# Refining an antibody Fv against biotin carboxyl carrier protein

The surface covered by this antibody is a patch of strands and loops on a bacterial biotin carboxyl carrier protein, part of acetyl-CoA carboxylase. It mixes methionines, prolines and other nonpolar side chains with a few charged groups.

Target sequence: MVVPEDEAAQNASLIKSPMVGTFYRSPTPDAPPFIQVGSIVQPDTIVCILEAMKVMNEIKAGLHGKVTEILAENASPVEFGQPLFRLGPV

Starting Fv: VH: QVHLQQSGAELMKPGASVKISCKATGYIFIYYEIEWVKQRPGHGLEWLGEIRVFFGKSHYNEKFKGKATFTTDTSSNTAYMQLSSLTSEDSAVYYCSREDGWTGESYWGQGTSVTVSS VL: DIVMTQATPSIPVTPGESVSISCRSNKSTVKGDGDNALYWFLQRPGQSPRLLIFRDDERGSGVPDRFSGSGSGTAFTLRISRVEAADVGIYFCLQQVGNWSTFGAGTKLELK

Here is the predicted structure of the unmutated complex.
Amino acid sequence: MVVPEDEAAQNASLIKSPMVGTFYRSPTPDAPPFIQVGSIVQPDTIVCILEAMKVMNEIKAGLHGKVTEILAENASPVEFGQPLFRLGPV
Amino acid sequence: QVHLQQSGAELMKPGASVKISCKATGYIFIYYEIEWVKQRPGHGLEWLGEIRVFFGKSHYNEKFKGKATFTTDTSSNTAYMQLSSLTSEDSAVYYCSREDGWTGESYWGQGTSVTVSS
Amino acid sequence: DIVMTQATPSIPVTPGESVSISCRSNKSTVKGDGDNALYWFLQRPGQSPRLLIFRDDERGSGVPDRFSGSGSGTAFTLRISRVEAADVGIYFCLQQVGNWSTFGAGTKLELK
Repeated sequence: MVVPEDEAAQNASLIKSPMVGTFYRSPTPDAPPFIQVGSIVQPDTIVCILEAMKVMNEIKAGLHGKVTEILAENASPVEFGQPLFRLGPV
Repeated sequence: QVHLQQSGAELMKPGASVKISCKATGYIFIYYEIEWVKQRPGHGLEWLGEIRVFFGKSHYNEKFKGKATFTTDTSSNTAYMQLSSLTSEDSAVYYCSREDGWTGESYWGQGTSVTVSS
Repeated sequence: DIVMTQATPSIPVTPGESVSISCRSNKSTVKGDGDNALYWFLQRPGQSPRLLIFRDDERGSGVPDRFSGSGSGTAFTLRISRVEAADVGIYFCLQQVGNWSTFGAGTKLELK
């Protein structure tokens, strides 16, 4: 099956999980999310926490852009390479 | 250097409560769990439970629910375990530990002896 | 309920000898699951426990390569080659299943 060109372009503008773990959107359970749709991120912006192997890991955006979609569910497992956020033009 | 420093030995009477501290240095306290372990003389190790410091949420071994309570003070990087309604069966050495499942780094406190006299 | 069994409470050993310590679980776990893992600890007399093996077969930081872990599912083995006097103590396995952990009763390694 041929991958659509718009899907390939969208994959190039994705923040993906660097590890297997549990995805959390907020710095604490009751705090607002690190980012939301409409947020502008820089490569060093913390976008989420991934919990794995008894450690909480801050995840940086690694890209510059504006968040257009949240692709992972809070408190849910994610896999290596799984899309977490989609970015668009600022 | 990662280090876990526990409070000193406690001599307690039956029915009392005791609170043991575990001060963490050398790492980001809220990013790791603290585990608590009990060891009676001549017995093996018993896992009491853990506190996920990031969430302030504890998971207890069912055997010790109601006996042990875990708390933290993130301003002082200190974990606490309180033992309530002490009996002679609570006489033991208690350890705190911090594990890293990625690196295999493992740090344990020096142990806190609790002695419950009759 | 998970029960960890270390069937041998004590093993006498001569320095330079190789030994194996067994640990069995009453519940099979899926190898490679991040929430299910087996650990080995050594506690020397008068000391806090020290991690030897994590995630079934990986050596902890600073652990000599003469320690090795193996096994999966319900049966696990810690092997110690060329035992040294410093290896004397009690060896505990620990199984993590989700948010729960359970120690085995321990196997004491002592010099003949």

Heavy-chain residues carry the prefix H:, light-chain residues carry L:, and target residues have no prefix. Numbering runs sequentially along each chain. All structures here are models, and every binding outcome is a prediction drawn from them, not a measurement.

On the target, a turn containing M53 and K54 projects between strands bearing E51 on one side and V55, M56 and E58 on the other. Nearby lie Y24 and the loop from S26 to P29. The heavy chain makes most of the starting contacts. Each step mutates the best design so far, called the incumbent, and is judged against it.

## Step 1. H:F54Y

Versus the incumbent, H:F54Y is predicted to bind about equally well. In CDR-H2, H:F54 rests against P27, T28, I49 and M56. Tyrosine keeps these contacts, reaches P29 and hydrogen-bonds to the backbone of S26. The new bond may only repay the cost of removing water from the hydroxyl. The starting design remains the incumbent.

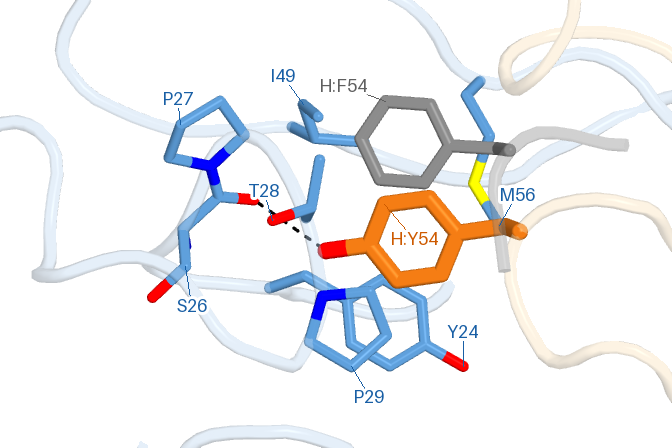
H:F54Y beside S26, P27, T28, P29, I49 and M56, with the old side chain gray, the new one orange and target residues blue. Dashes in these pictures mark polar contacts in a single prediction; the discussion ignores those that don't recur across predictions.

## Step 2. H:Y32L and L:G34P

Together, H:Y32L and L:G34P are expected to lower affinity sharply. In the incumbent, H:Y32 of CDR-H1 lies against V55, while L:G34 of CDR-L1 grazes M53. The variant has no reliably modeled binding position. Losing the ring could weaken packing, and proline could distort the light-chain loop, but the two effects cannot be separated. Neither mutation is kept.

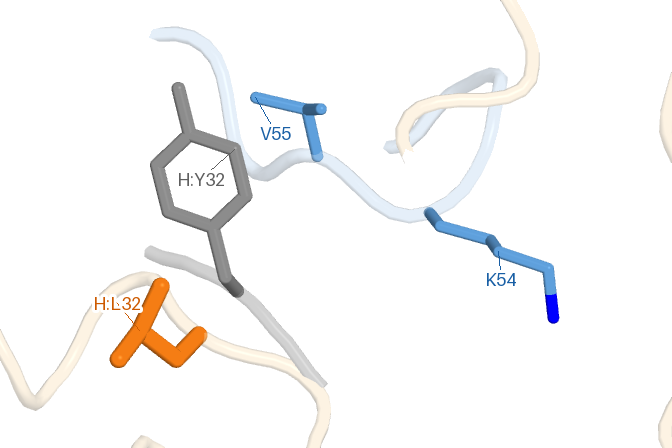
H:Y32L near K54 and V55, with the variant superimposed on the earlier design's pose.

## Step 3. H:Y31W

For H:Y31W, the prediction is that binding worsens. H:Y31 of CDR-H1 pairs its backbone with that of M56, leans on M56 and E58, and hydrogen-bonds to E58. With tryptophan, the placement of the antibody becomes uncertain. The larger ring lacks the hydroxyl and may fit this strand poorly, so tyrosine stays.

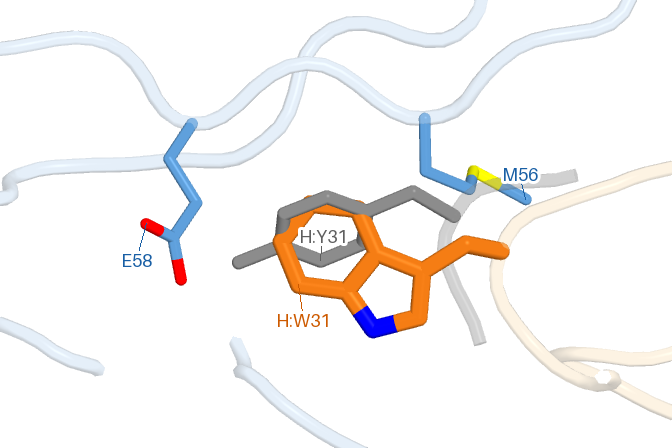
H:Y31W with target residues M56 and E58.

## Step 4. H:Y31V and H:E33R

With H:Y31V and H:E33R, predicted affinity falls below the incumbent's. Valine gives up the ring and hydroxyl that meet M56 and E58. H:E33, also in CDR-H1, forms a salt bridge with K54 but sits close to the like-charged E51. Arginine could suit E51 while repelling K54, exchanging one conflict for another. No dependable pose emerges to show which mutation is responsible, and both are dropped.

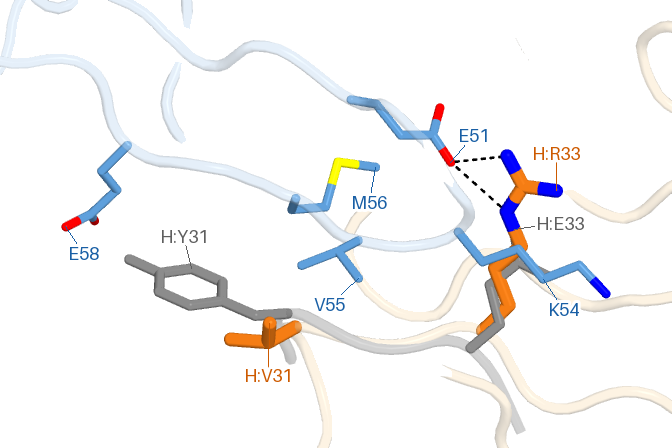
H:Y31V and H:E33R near E51, K54, V55, M56 and E58.

## Step 5. H:Y31E

The computed affinity of the H:Y31E variant comes out far behind the incumbent's. Again the complex cannot be modeled with confidence. Glutamate removes the aromatic surface against M56 and would put a negative charge near E58, where tyrosine offers a hydrogen bond. That repulsion plausibly explains why it fares worse than tryptophan. H:Y31 is retained.

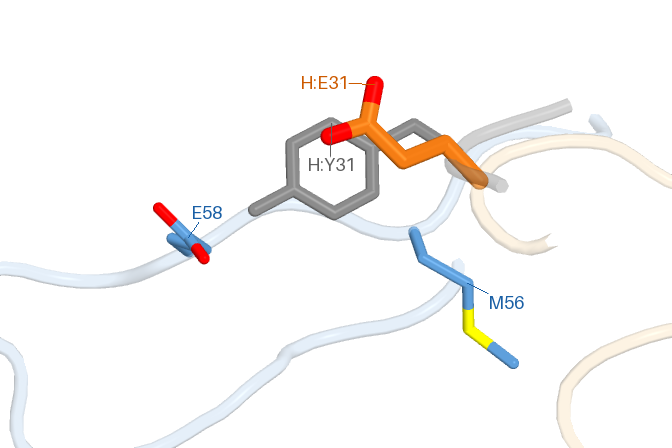
H:Y31E with target residues M56 and E58.

## Step 6. H:E33Y

The predicted effect of H:E33Y on binding is strongly favorable. Glutamate bridges to K54 at the price of sitting near E51. Tyrosine instead hydrogen-bonds to E51, lies against both residues and forms a backbone hydrogen bond with K54. Elsewhere, H:E35 settles against K54, and at M53 a hydrogen bond from L:D35 and contact with L:A37 replace the contact with L:R55.

The likely lesson is that a neutral hydrogen-bond donor suits a site between opposite charges. The lost salt bridge may be affordable because H:E35 and H:E50 also pair with K54. This variant becomes the incumbent.

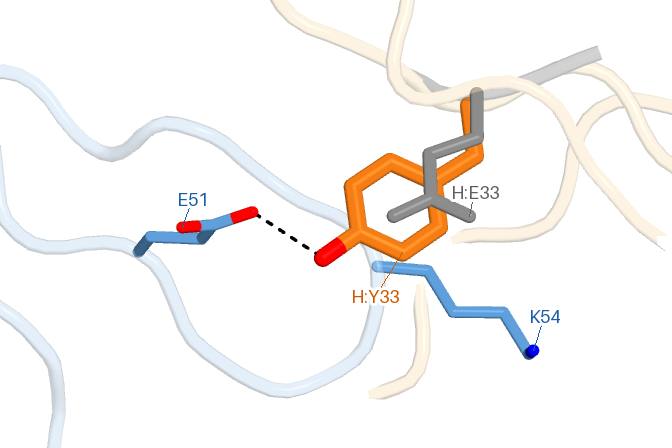
H:E33Y with target residues E51 and K54.

## Step 7. H:Y32T and H:R52S

Against the new incumbent, the variant with H:Y32T and H:R52S is predicted to bind far worse. Threonine loses the tyrosine's contact with V55 and only brushes K54. In CDR-H2, H:R52 forms a salt bridge with E51 and a hydrogen bond with Y24, whereas serine makes no lasting contact. The packing of H:Y33 against E51 also goes, as does a hydrogen bond from H:W102 to A52. Shortening both side chains probably leaves the interface underfilled, though their shares are unknown. Both mutations are discarded.

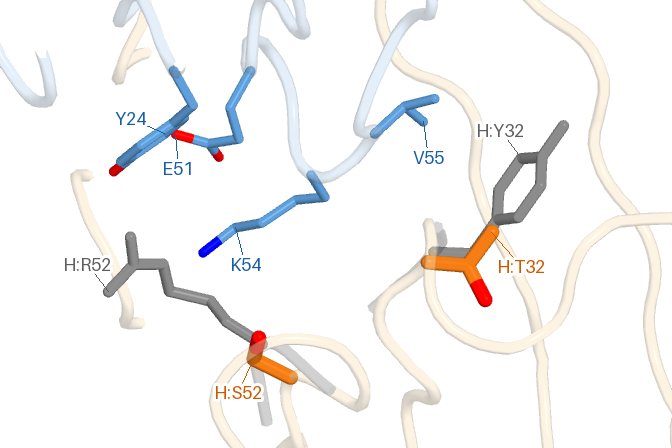
H:Y32T and H:R52S near Y24, E51, K54 and V55.

## Step 8. H:F55S and H:G101L

The combination of H:F55S and H:G101L is expected to lower affinity. H:F55 of CDR-H2 covers Y24 and P29, while serine merely skims P29. In CDR-H3, leucine gains side-chain contact with M53 and K54 but loses the glycine's backbone hydrogen bond to M53. H:Y33 also loses its backbone bond to K54. Either the lost nonpolar cover or the added bulk at the turn could be responsible, and the incumbent stands.

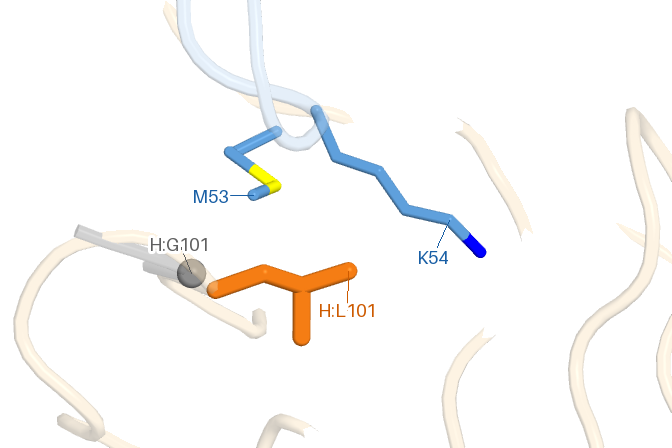
H:G101L with target residues M53 and K54.

## Step 9. H:W102Q

For H:W102Q, the prediction is that binding improves. The CDR-H3 tryptophan touches M19, A52, M53 and V55 and hydrogen-bonds to the backbone of A52. Glutamine keeps only M53 among these and adds a hydrogen bond to N57, while L:D35 and L:A37 let go of M53. A flexible polar side chain may fit here more easily than a bulky ring, but the reduced contacts do not readily explain the gain. H:W102Q joins H:E33Y in the incumbent.

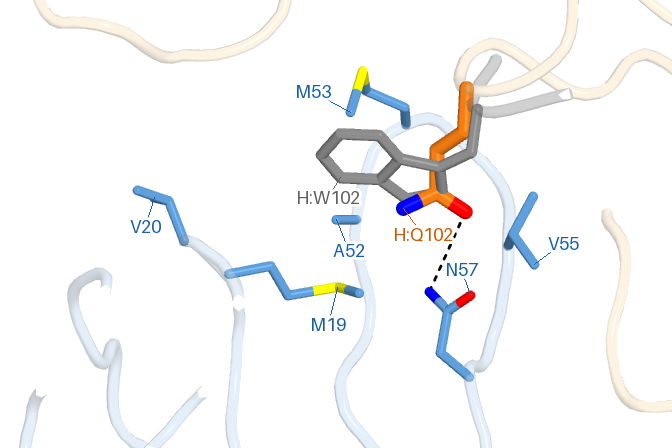
H:W102Q among M19, A52, M53, V55 and N57.

## Step 10. H:E50D

With H:E50D, predicted affinity is diminished. H:E50 of CDR-H2 forms a salt bridge with K54. Aspartate carries the same charge but is one methylene shorter, and it scarcely reaches the lysine. Length therefore seems to matter along with charge, and glutamate stays.

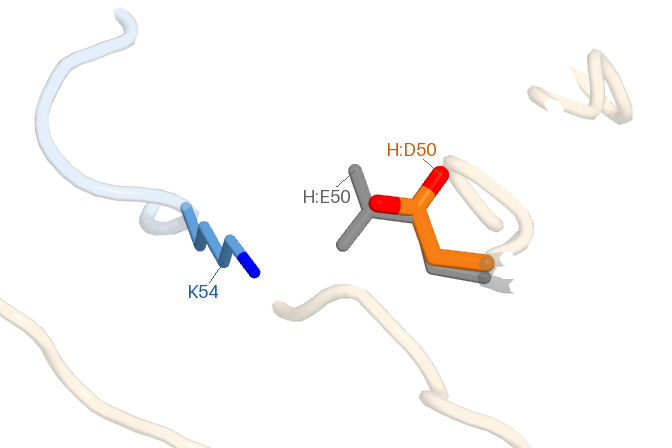
H:E50D with target residue K54.

## Step 11. L:N99H

The computed affinity of the L:N99H variant comes out about even with the incumbent's. This CDR-L3 asparagine has no persistent contact with the target, and histidine only grazes E51. H:E99 gains contact with K54, without evident benefit. The position appears peripheral, and the mutation is not adopted.

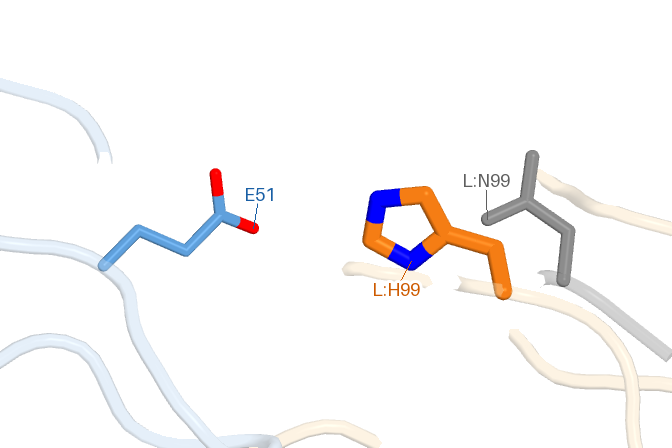
L:N99H with target residue E51.

## Step 12. H:R52N

The predicted effect of H:R52N on binding is detrimental. Asparagine gives up the salt bridge to E51 and makes only glancing contact with E51 and M56. Although H:E50 moves against K54, that lysine loses its salt bridge with H:E35 and its backbone bond with H:Y33. With the rest of CDR-H2 unchanged, these losses seem to go uncompensated. The incumbent keeps its arginine.

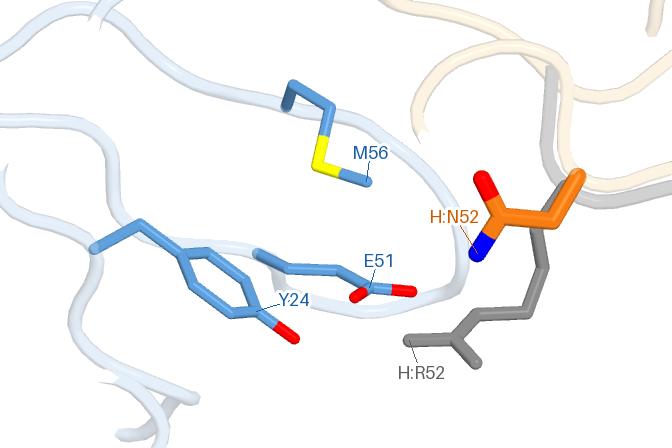
H:R52N near Y24, E51 and M56.

## Step 13. H:F55Y

Compared with the incumbent, H:F55Y is predicted to bind worse. Phenylalanine here contacts Y24, P29 and M56, and tyrosine keeps Y24 and P29 but not M56. Around K54, contact with L:Q96 appears, while the H:Y33 backbone bond and H:E35 packing disappear. The hydroxyl finds no hydrogen-bond partner on the target, which suggests that extra polarity and length are unhelpful here. The mutation is set aside.

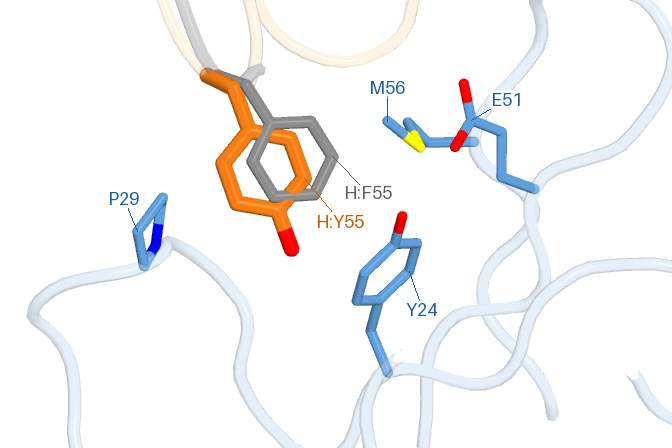
H:F55Y near Y24, P29, E51 and M56.

## Step 14. H:R52K

H:R52K is expected to lower affinity. Lysine preserves the salt bridge with E51, yet H:F55 loses P29, and K54 loses the H:Y33 backbone bond and H:E35 packing. Positive charge alone is apparently not enough, and arginine's flat guanidinium group may help seat its neighbors in this version of the loop. The incumbent is unchanged.

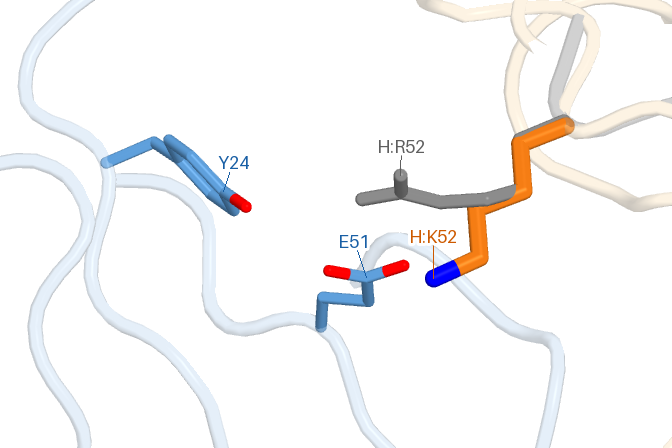
H:R52K with target residues Y24 and E51.

## Step 15. H:R52N and H:F55L

For H:R52N together with H:F55L, the prediction is that binding improves. Asparagine again forfeits the E51 salt bridge, and K54 loses the same contacts as in step 12. Leucine touches Y24 but not P29 or M56. Meanwhile, H:F54 gains contact with Y24, and H:Q102 with V55.

Since H:R52N alone fares worse on the same incumbent, leucine makes the difference when asparagine is present. A smaller nonpolar side chain may let CDR-H2 repack against Y24. H:F55L is not tested alone, so whether it needs the asparagine is unknown. Both mutations enter the incumbent.

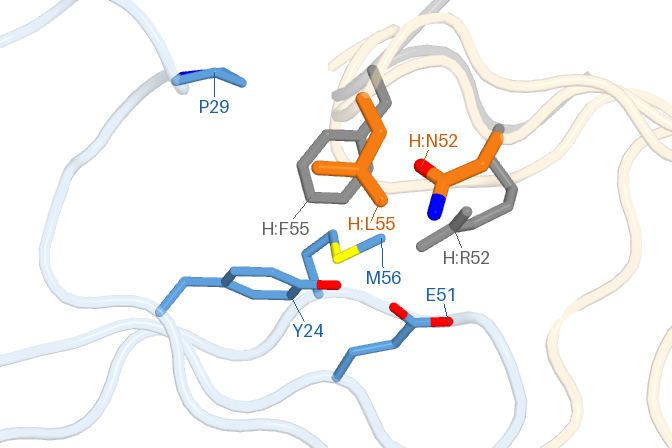
H:F55L and H:R52N near Y24, P29, E51 and M56.

## Step 16. H:Y32Q and H:Q102L

With H:Y32Q and H:Q102L, predicted affinity drops relative to the incumbent. Glutamine at H:32 still contacts V55, as tyrosine does. Leucine at H:102 keeps M53 but loses V55, while H:G101 regains a backbone hydrogen bond to M53. Poorer coverage of V55 is a possible cause, but neither mutation is isolated, and neither is carried forward.

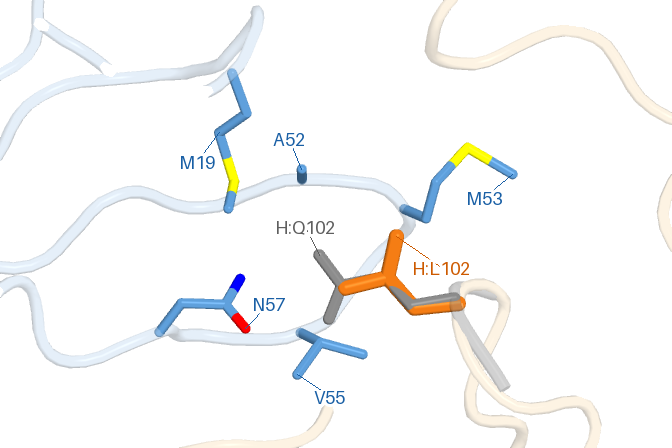
H:Q102L among M19, A52, M53, V55 and N57.

## Step 17. H:G101R

The computed affinity of the H:G101R variant comes out roughly level with the incumbent's. Glycine and arginine alike only brush M53 and V55, so the long side chain probably points mostly into solvent. The incumbent keeps its glycine.

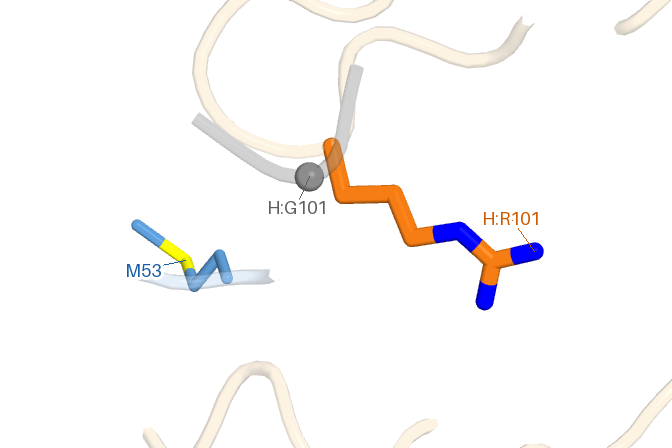
H:G101R with target residue M53.

## The final design

The best design is the one from step 15, carrying H:E33Y, H:R52N, H:F55L and H:W102Q with an unchanged light chain. It is predicted to bind far better than the starting Fv, and its interface is modeled with confidence.

Final sequence: VH: QVHLQQSGAELMKPGASVKISCKATGYIFIYYYIEWVKQRPGHGLEWLGEINVFLGKSHYNEKFKGKATFTTDTSSNTAYMQLSSLTSEDSAVYYCSREDGQTGESYWGQGTSVTVSS VL: DIVMTQATPSIPVTPGESVSISCRSNKSTVKGDGDNALYWFLQRPGQSPRLLIFRDDERGSGVPDRFSGSGSGTAFTLRISRVEAADVGIYFCLQQVGNWSTFGAGTKLELK

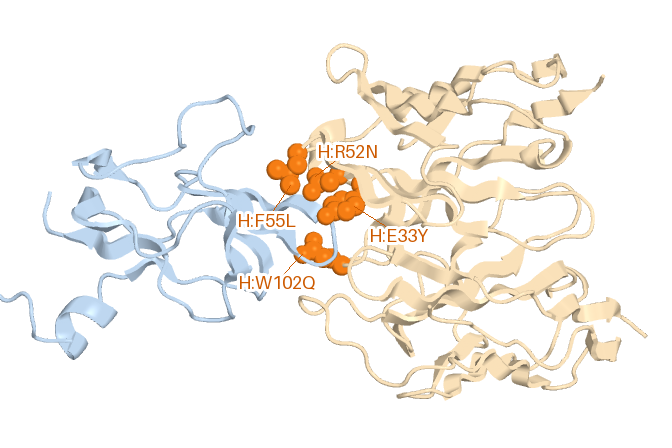
The whole final complex, with the target pale blue, the binder pale orange and the side chains that differ from the start as orange spheres.

## What this target wants from a binder

The predictions favor a row of tyrosines in CDR-H1. H:Y31 lies against I49, M56 and E58 and hydrogen-bonds to the latter two. H:Y32 covers V55, although its replacements are tested only alongside other mutations. H:Y33, the source of the largest predicted gain, places a neutral ring and hydroxyl between E51 and K54. That lysine is best served by an acid long enough to reach it, H:E50, with further contact from L:Q96.

Around Y24 and the P27 to P29 loop, the models favor an aromatic ring at H:54 and leucine at H:55, here paired with asparagine at H:52. At M53 and V55, they prefer glutamine to tryptophan at H:102, supported by H:D100 against V55 and L:R55 against M53. L:99 and H:101 each tolerate a substitution without gaining from it.

The predictions argue against an acid or a larger ring at H:31, an acid at H:33, a shortened acid at H:50 and tyrosine at H:55. They also discourage replacing H:R52 on its own, since the outcome at that position depends on what occupies H:55.